The starting design is a 63-residue helical minibinder that rests its first and third helices against the target, a YubB ferredoxin-like domain-containing protein from Chitinophagaceae. All structures and binding effects described here, however plausible, are computed rather than measured.

Target sequence: MSELRSLFVKLNIKKENLDRFLAAALTAPVVDEDWTAWWDSRKMYSKSSLEEIPTALQQTNGAVFESCVNFKDSFSQAKLENGVFYFISGFFSENFHEILPMLAVLKSAALYMEPGEEGIAIIYDYFWGDGDVLAHLDIKAGHAELKHTTDTTQIDKMVLAESDEMIQDVIDTISSAYDD

Starting design: MSKWEKLFAVERELKEARARGDSKERARILEEFEKSGLEDKFDPDDEVFQLVQMFFEKVKREL

In silico complex, binder last:
Amino acid sequence: MSELRSLFVKLNIKKENLDRFLAAALTAPVVDEDWTAWWDSRKMYSKSSLEEIPTALQQTNGAVFESCVNFKDSFSQAKLENGVFYFISGFFSENFHEILPMLAVLKSAALYMEPGEEGIAIIYDYFWGDGDVLAHLDIKAGHAELKHTTDTTQIDKMVLAESDEMIQDVIDTISSAYDD
Amino acid sequence: MSKWEKLFAVERELKEARARGDSKERARILEEFEKSGLEDKFDPDDEVFQLVQMFFEKVKREL
């Protein structure tokens, strides 16, 4: 029995670099120590070793985000505000076959960043309020790190507040567009 | 307000009251939601609706 989690992505990245990232073809991720240390730190009742990262079905990084936006029930939105890229998914996924490819896409953003550009992604229990964090990804030029964060109390309060607010705004915006 | 806007407004109020530990307000919100007839406007097989209902039931059991 899994809980559906929300995804918050924030990339402080120049538009030229963002465009190259979004247009780039998916790469096949290699399971390295960053992946395995993160996987081992997850508290799962029955857990096998992480041997491979599934590749998403889309052709480009941008298409992966677009597929979420096009899935109405995910309550997802991508937007660019003041040079910052946001991707929000209110009902992202409970399934590692969707979660792992997304994390791989996000880690790959590091390849397109210049020094001083950075990003963060959080997959967490937004709706049910228990504060469980499945993934907390830190992204910098040439380097991406899966933090071993387990609970929202371990996330910077300003970052979490921004994430909660943006998820709420996306859900409200999409809900207001539905016909009764 | 659409039915979805109304549903998520209830979820938000309930989540905020739960975070404050305000059991009286949680009970009030759930009681008003149940009296509203809002649930009848949804397809019971809708996956997002079911997930929100599961949260409401969780909060109710905690009371």

On helix 1, binder F8 sits among target F75, F91, F127 and I171, while binder R12 and R18 pair with target D172 and D130. On helix 3, binder V48 and L51 cover target F91, F55 leans on target W128, and K58 also pairs with target D130. Each trial mutates the parent sequence, the best design up to that point.

Trial 1 assesses the F8L, E11D variant, whose predicted binding is far weaker than that of the parent sequence. Both helix 1 positions originally touch target F127. Shorter side chains may leave this aromatic patch underfilled, but the variant cannot be placed reliably, so its contacts are unknown.

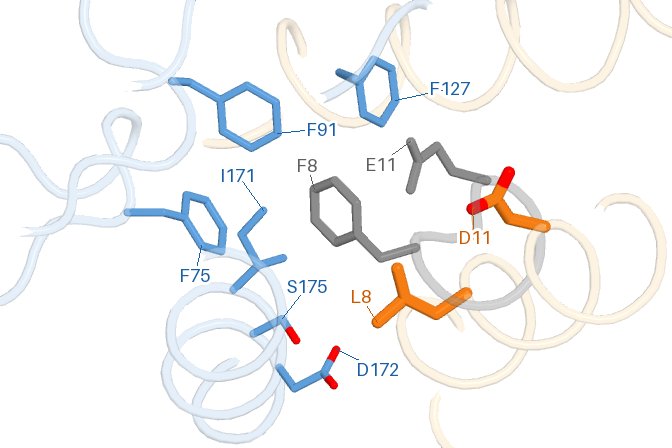
F8L and E11D near target F75, F91, F127 and I171, with old side chains gray, new ones orange and target residues blue. The close-ups each come from a single predicted structure, whose polar contacts are dashed; a bond that most other predictions lack is treated as absent in the text.

In trial 2, E11L with F55Y is predicted to hinder binding. The original residues meet target F127 and W128, respectively. The docking is again uncertain, leaving the effects of the lost charge and the added hydroxyl unresolved.

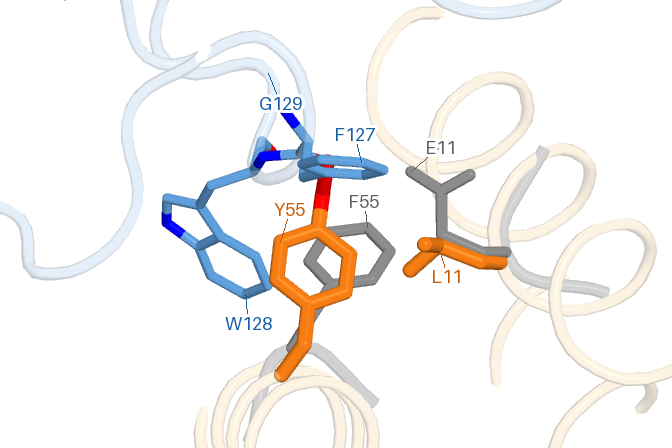
E11L and F55Y with target F127, W128 and G129.

Trial 3 alters the binder by D46N, V48R and L51Q, and its modelled grip tightens greatly. In the loop before helix 3, N46 replaces a like-charge approach to target D73 with a hydrogen bond. R48 gives up target F75 but reaches L4, F71 and the D73 backbone. Q51 keeps the leucine's contacts and adds hydrogen bonds to the backbone of target S2 and L4. Polar groups seem to suit this edge of the hydrophobic patch, and all three mutations enter the parent sequence.

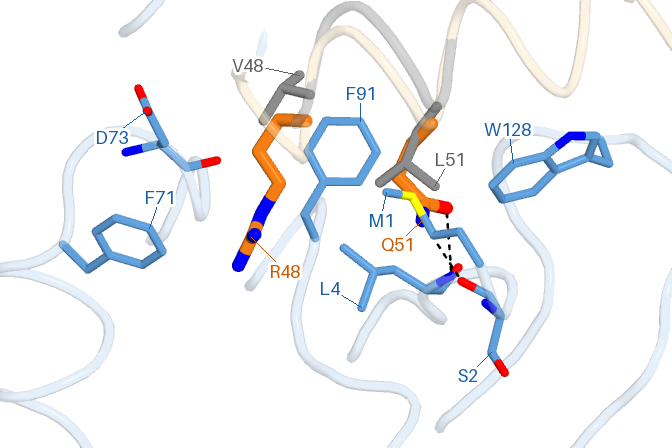
V48R and L51Q with target S2, L4, F71, D73 and F91.

Trial 4 evaluates E5Q with E25A, and this binder is predicted to bind more weakly than the parent sequence. On helix 1, Q5 lies against target S175 and S176 as the glutamate does, while position 25, on helix 2, stays clear of the target. Binder N46 loses its bond to target D73, although the local contacts do not explain why.

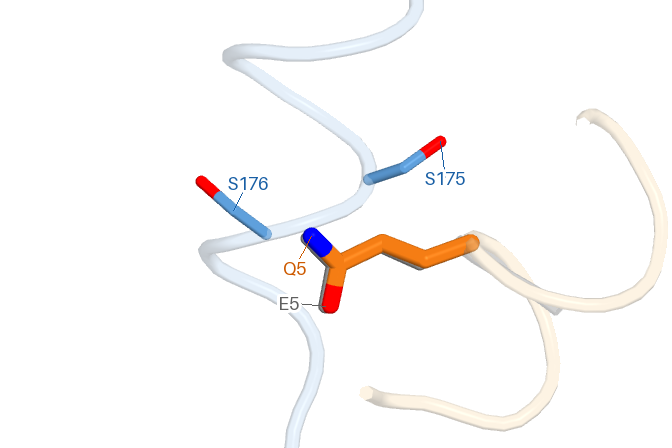
E5Q beside target S175 and S176.

In trial 5, N46L and F55Y are expected to make the binder far inferior to the parent sequence. Y55 still rests on target W128, but L46 cannot hydrogen-bond to target D73 and only grazes it. That loss is a plausible cause, though the tyrosine may contribute.

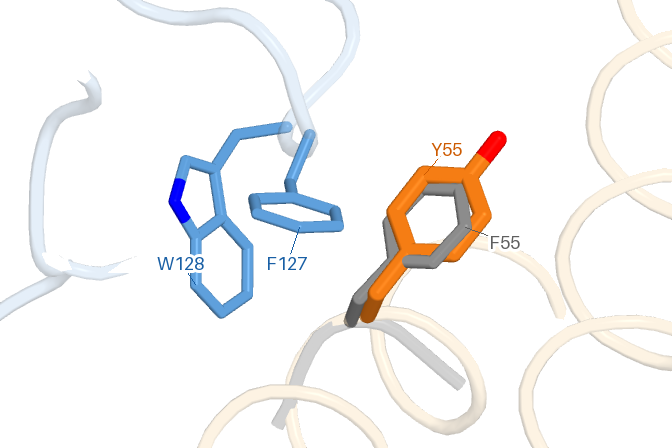
F55Y with target F127 and W128.

Trial 6 tests E5Q with Q51D, and computed binding is weaker than that of the parent sequence. Q5 again preserves its contacts. The shorter D51 loses the bonds to the target's N-terminal backbone and brings negative charge near target E94, probably a poor match for this acidic surface.

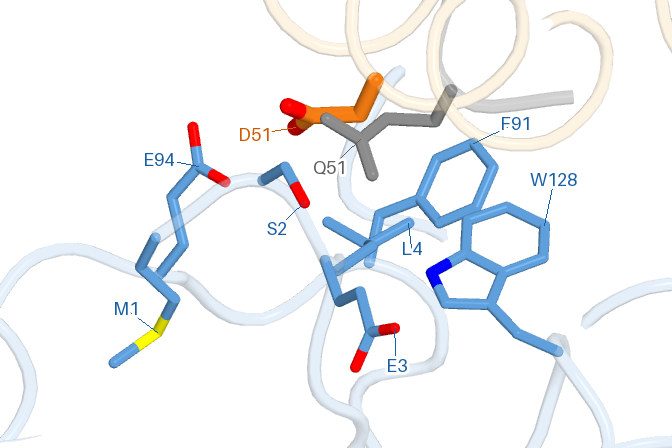
Q51D with target S2, E3, L4, F91 and E94.

In trial 7, K15H, Q51N and K58R are predicted to hinder binding severely. The replaced residues engage the target's Y126 backbone, N-terminus and D130, respectively. Asparagine may be too short at position 51, but without a dependable model of the complex no mutation can be singled out.

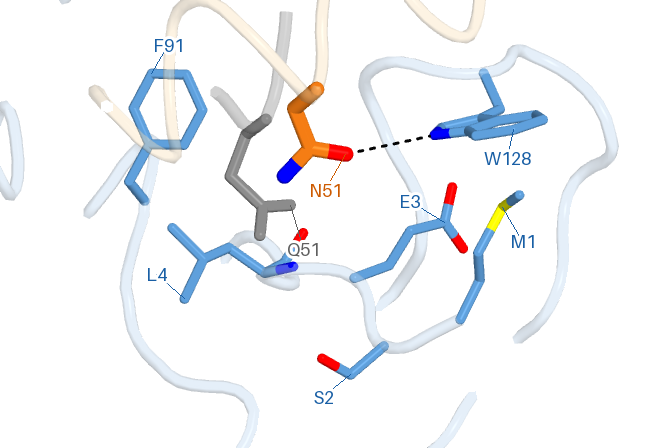
Q51N with target M1, S2, E3, L4 and F91.

Trial 8 introduces E11W and E47R, and the predicted grip tightens. W11 extends the contact with target F127 to Y126 and hydrogen-bonds to the F127 backbone. On helix 3, where E47 only brushes target M1, R47 forms a salt bridge with target E94, touches L4 and bonds to the S2 backbone. A ring beside aromatics and a cation beside an acid both plausibly help, and both are carried forward.

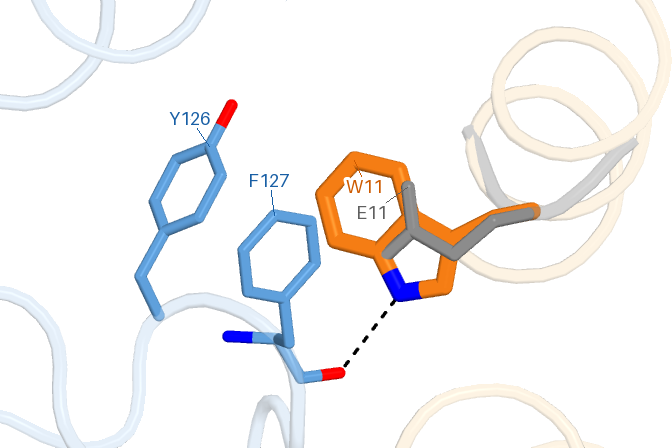
E11W with target Y126 and F127.

Trial 9 evaluates E5M with V52D, which is predicted to bind far more weakly than the parent sequence. M5 keeps the contacts with target S175 and S176. On helix 3, D52 replaces a light hydrophobic contact with target F91 by a charge close to target D73, making repulsion a likely contributor.

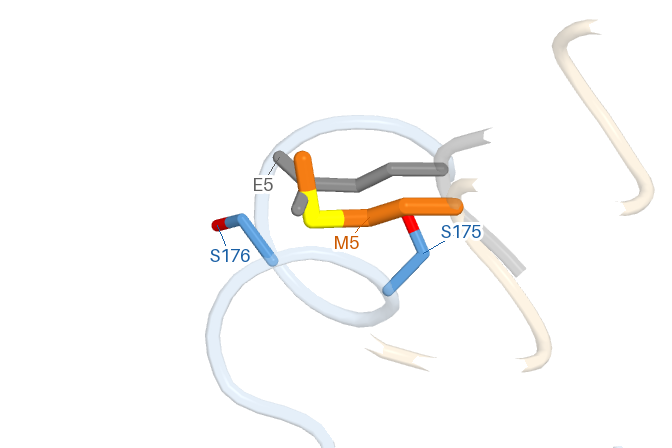
E5M beside target S175 and S176.

In trial 10, E5D and M54E are expected to leave the binder inferior to the parent sequence. D5 gains hydrogen bonds to target S175 and S176, but E54, on helix 3, abandons the methionine's contact with target W128. Binder R12, R18 and K58 also lose hydrogen bonds, and together these losses may outweigh the gain.

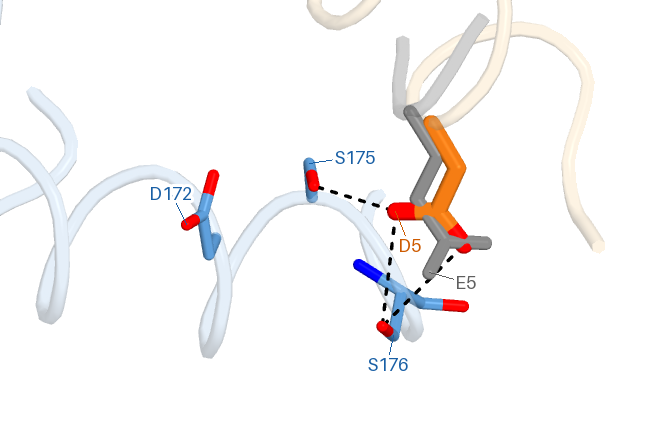
E5D with target D172, S175 and S176.

Trial 11 assesses W11N, R48I and F55Y, and modelled binding is far weaker than that of the parent sequence. N11 scarcely reaches target F127, forfeiting the tryptophan's packing and backbone bond. I48 trades target L4 and F71 for F75, resembling the starting valine. Y55 adds contact with target F127, which apparently cannot compensate.

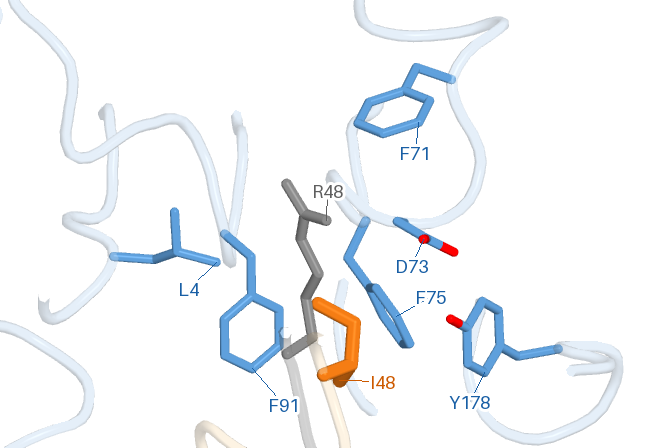
R48I with target L4, F71, D73, F75 and F91.

In trial 12, R18Y with K58Y is predicted to hinder binding. Y18 no longer engages the target, and Y58 retains only its contact with target W128. The salt bridges to target D130 and the neighboring backbone bonds disappear, suggesting that this loop prefers cations to additional rings.

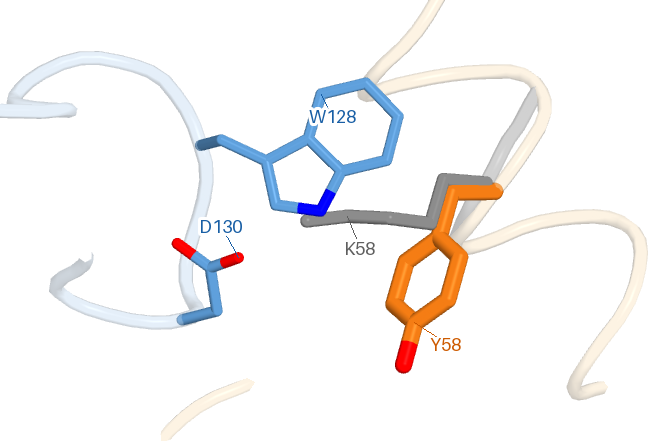
K58Y with target W128 and D130.

Trial 13 alters the binder by F8W and N46D, and its computed grip loosens greatly. W8 keeps the phenylalanine's hydrophobic partners and hydrogen-bonds to target S175, though binder S2 and W4 lose contacts nearby. D46 restores the like-charge approach to target D73. Either that repulsion or the bulkier ring could be responsible.

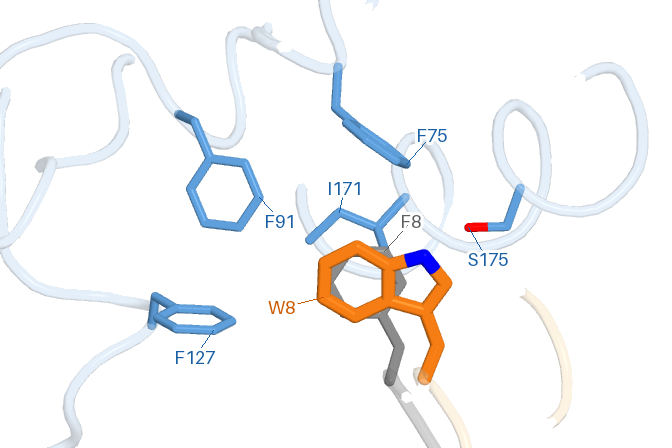
F8W with target F75, F91, F127, I171 and S175.

Trial 14 evaluates E5Y, F55L and K58A, and this binder is predicted to bind far more weakly than the parent sequence. Y5 finds no new partner, and L55 touches target F127 as well as W128. The clearest loss is at A58, which is too short for target W128 and has no charge to offer D130.

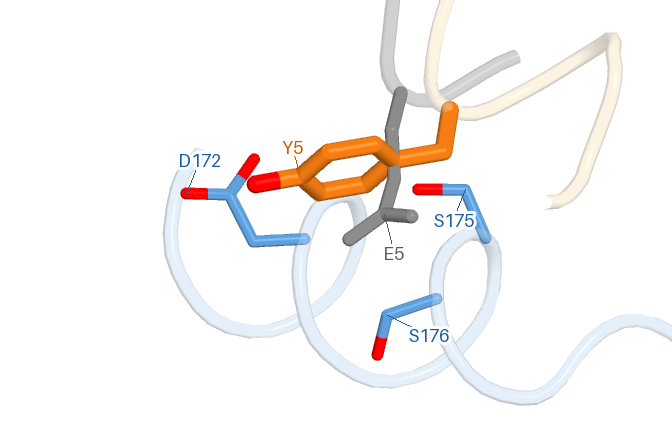
E5Y with target D172, S175 and S176.

In trial 15, E5D, R18L and K58L are expected to make the binder far inferior to the parent sequence. D5 again hydrogen-bonds to the target serines, and L58 stays against target W128, but L18 loses contact. As with the tyrosines in trial 12, target D130 is left without its cationic partners, which probably accounts for part of the decline.

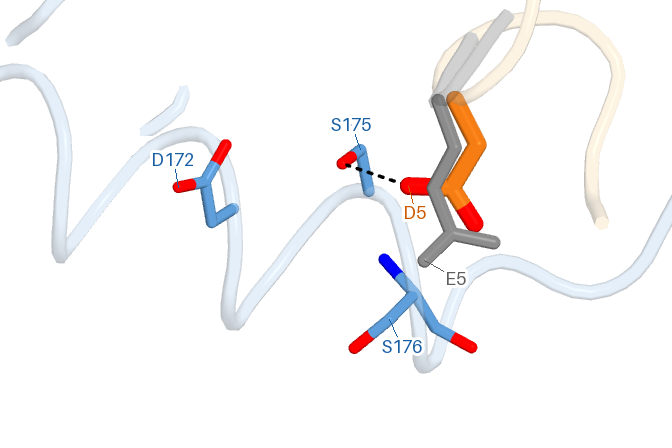
E5D next to target D172, S175 and S176.

Trial 16 tests K15F with F55P, and predicted binding is far weaker than that of the parent sequence. On helix 1, F15 exchanges a hydrogen bond to the target Y126 backbone for packing against W128 and G129. P55 still touches target W128, but proline lacks a backbone NH and may distort helix 3.

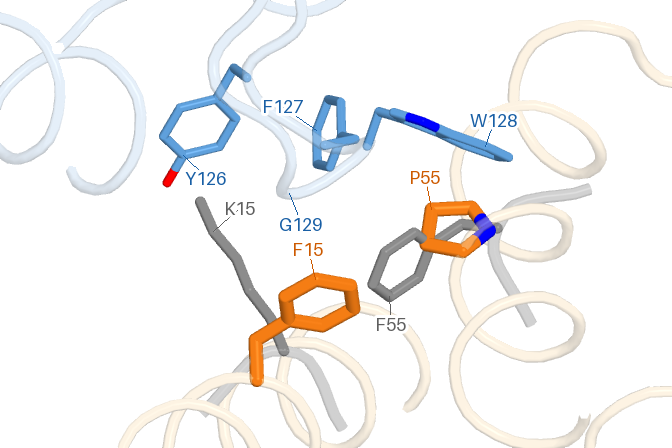
K15F and F55P with target Y126, F127, W128 and G129.

In trial 17, E39R with M54R is predicted to help binding. R54 preserves the contact with target W128 and adds a salt bridge to target E3, which binder Q51 now also hydrogen-bonds. Loop position 39 makes no lasting contact before or after, though its charge reversal might suit the acidic target from a distance. Both mutations are kept.

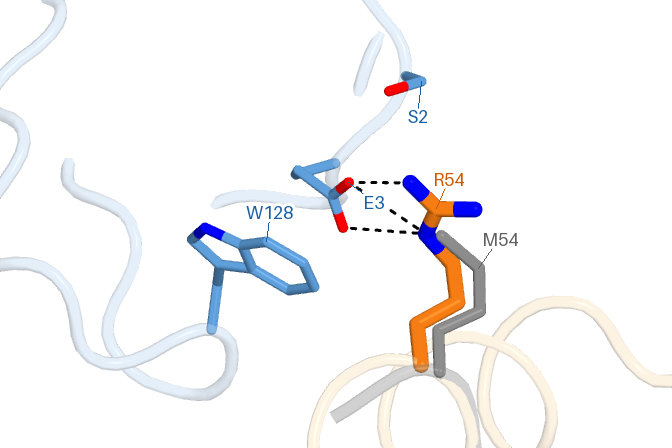
M54R with target S2, E3 and W128.

The best design overall carries E11W, E39R, D46N, E47R, V48R, L51Q and M54R. Its interface is modelled with confidence, and it is predicted to bind far better than the starting design.

Final design: MSKWEKLFAVWRELKEARARGDSKERARILEEFEKSGLRDKFDPDNRRFQQVQRFFEKVKREL

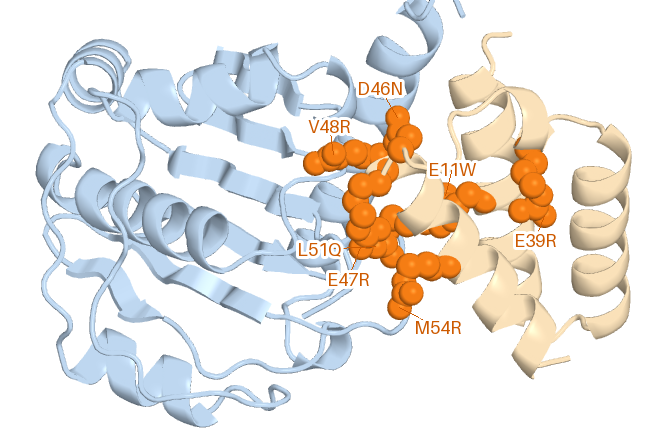
The final complex, with the target pale blue, the binder pale orange and side chains that differ from the start as orange spheres.

The predictions favor an aromatic core ringed by cationic and hydrogen-bonding side chains, although mutations were always combined and individual roles are inferred. The core consists of binder W4 and F8 against target F75, W11 against target Y126 and F127, and F55 against target W128. Around it, long cations suit the target's acids: binder R12 for D172, R18 and K58 for D130, R47 for E94 and R54 for E3. Neutral amides fit at binder N46, beside target D73, and at Q51, which reaches the target's N-terminal backbone, while R48 spans target L4, F71 and F91. The predictions argue against acids at binder positions 46, 51, 52 and 54, short side chains at 11, proline within helix 3, and removal of the positive charges that hold target D130.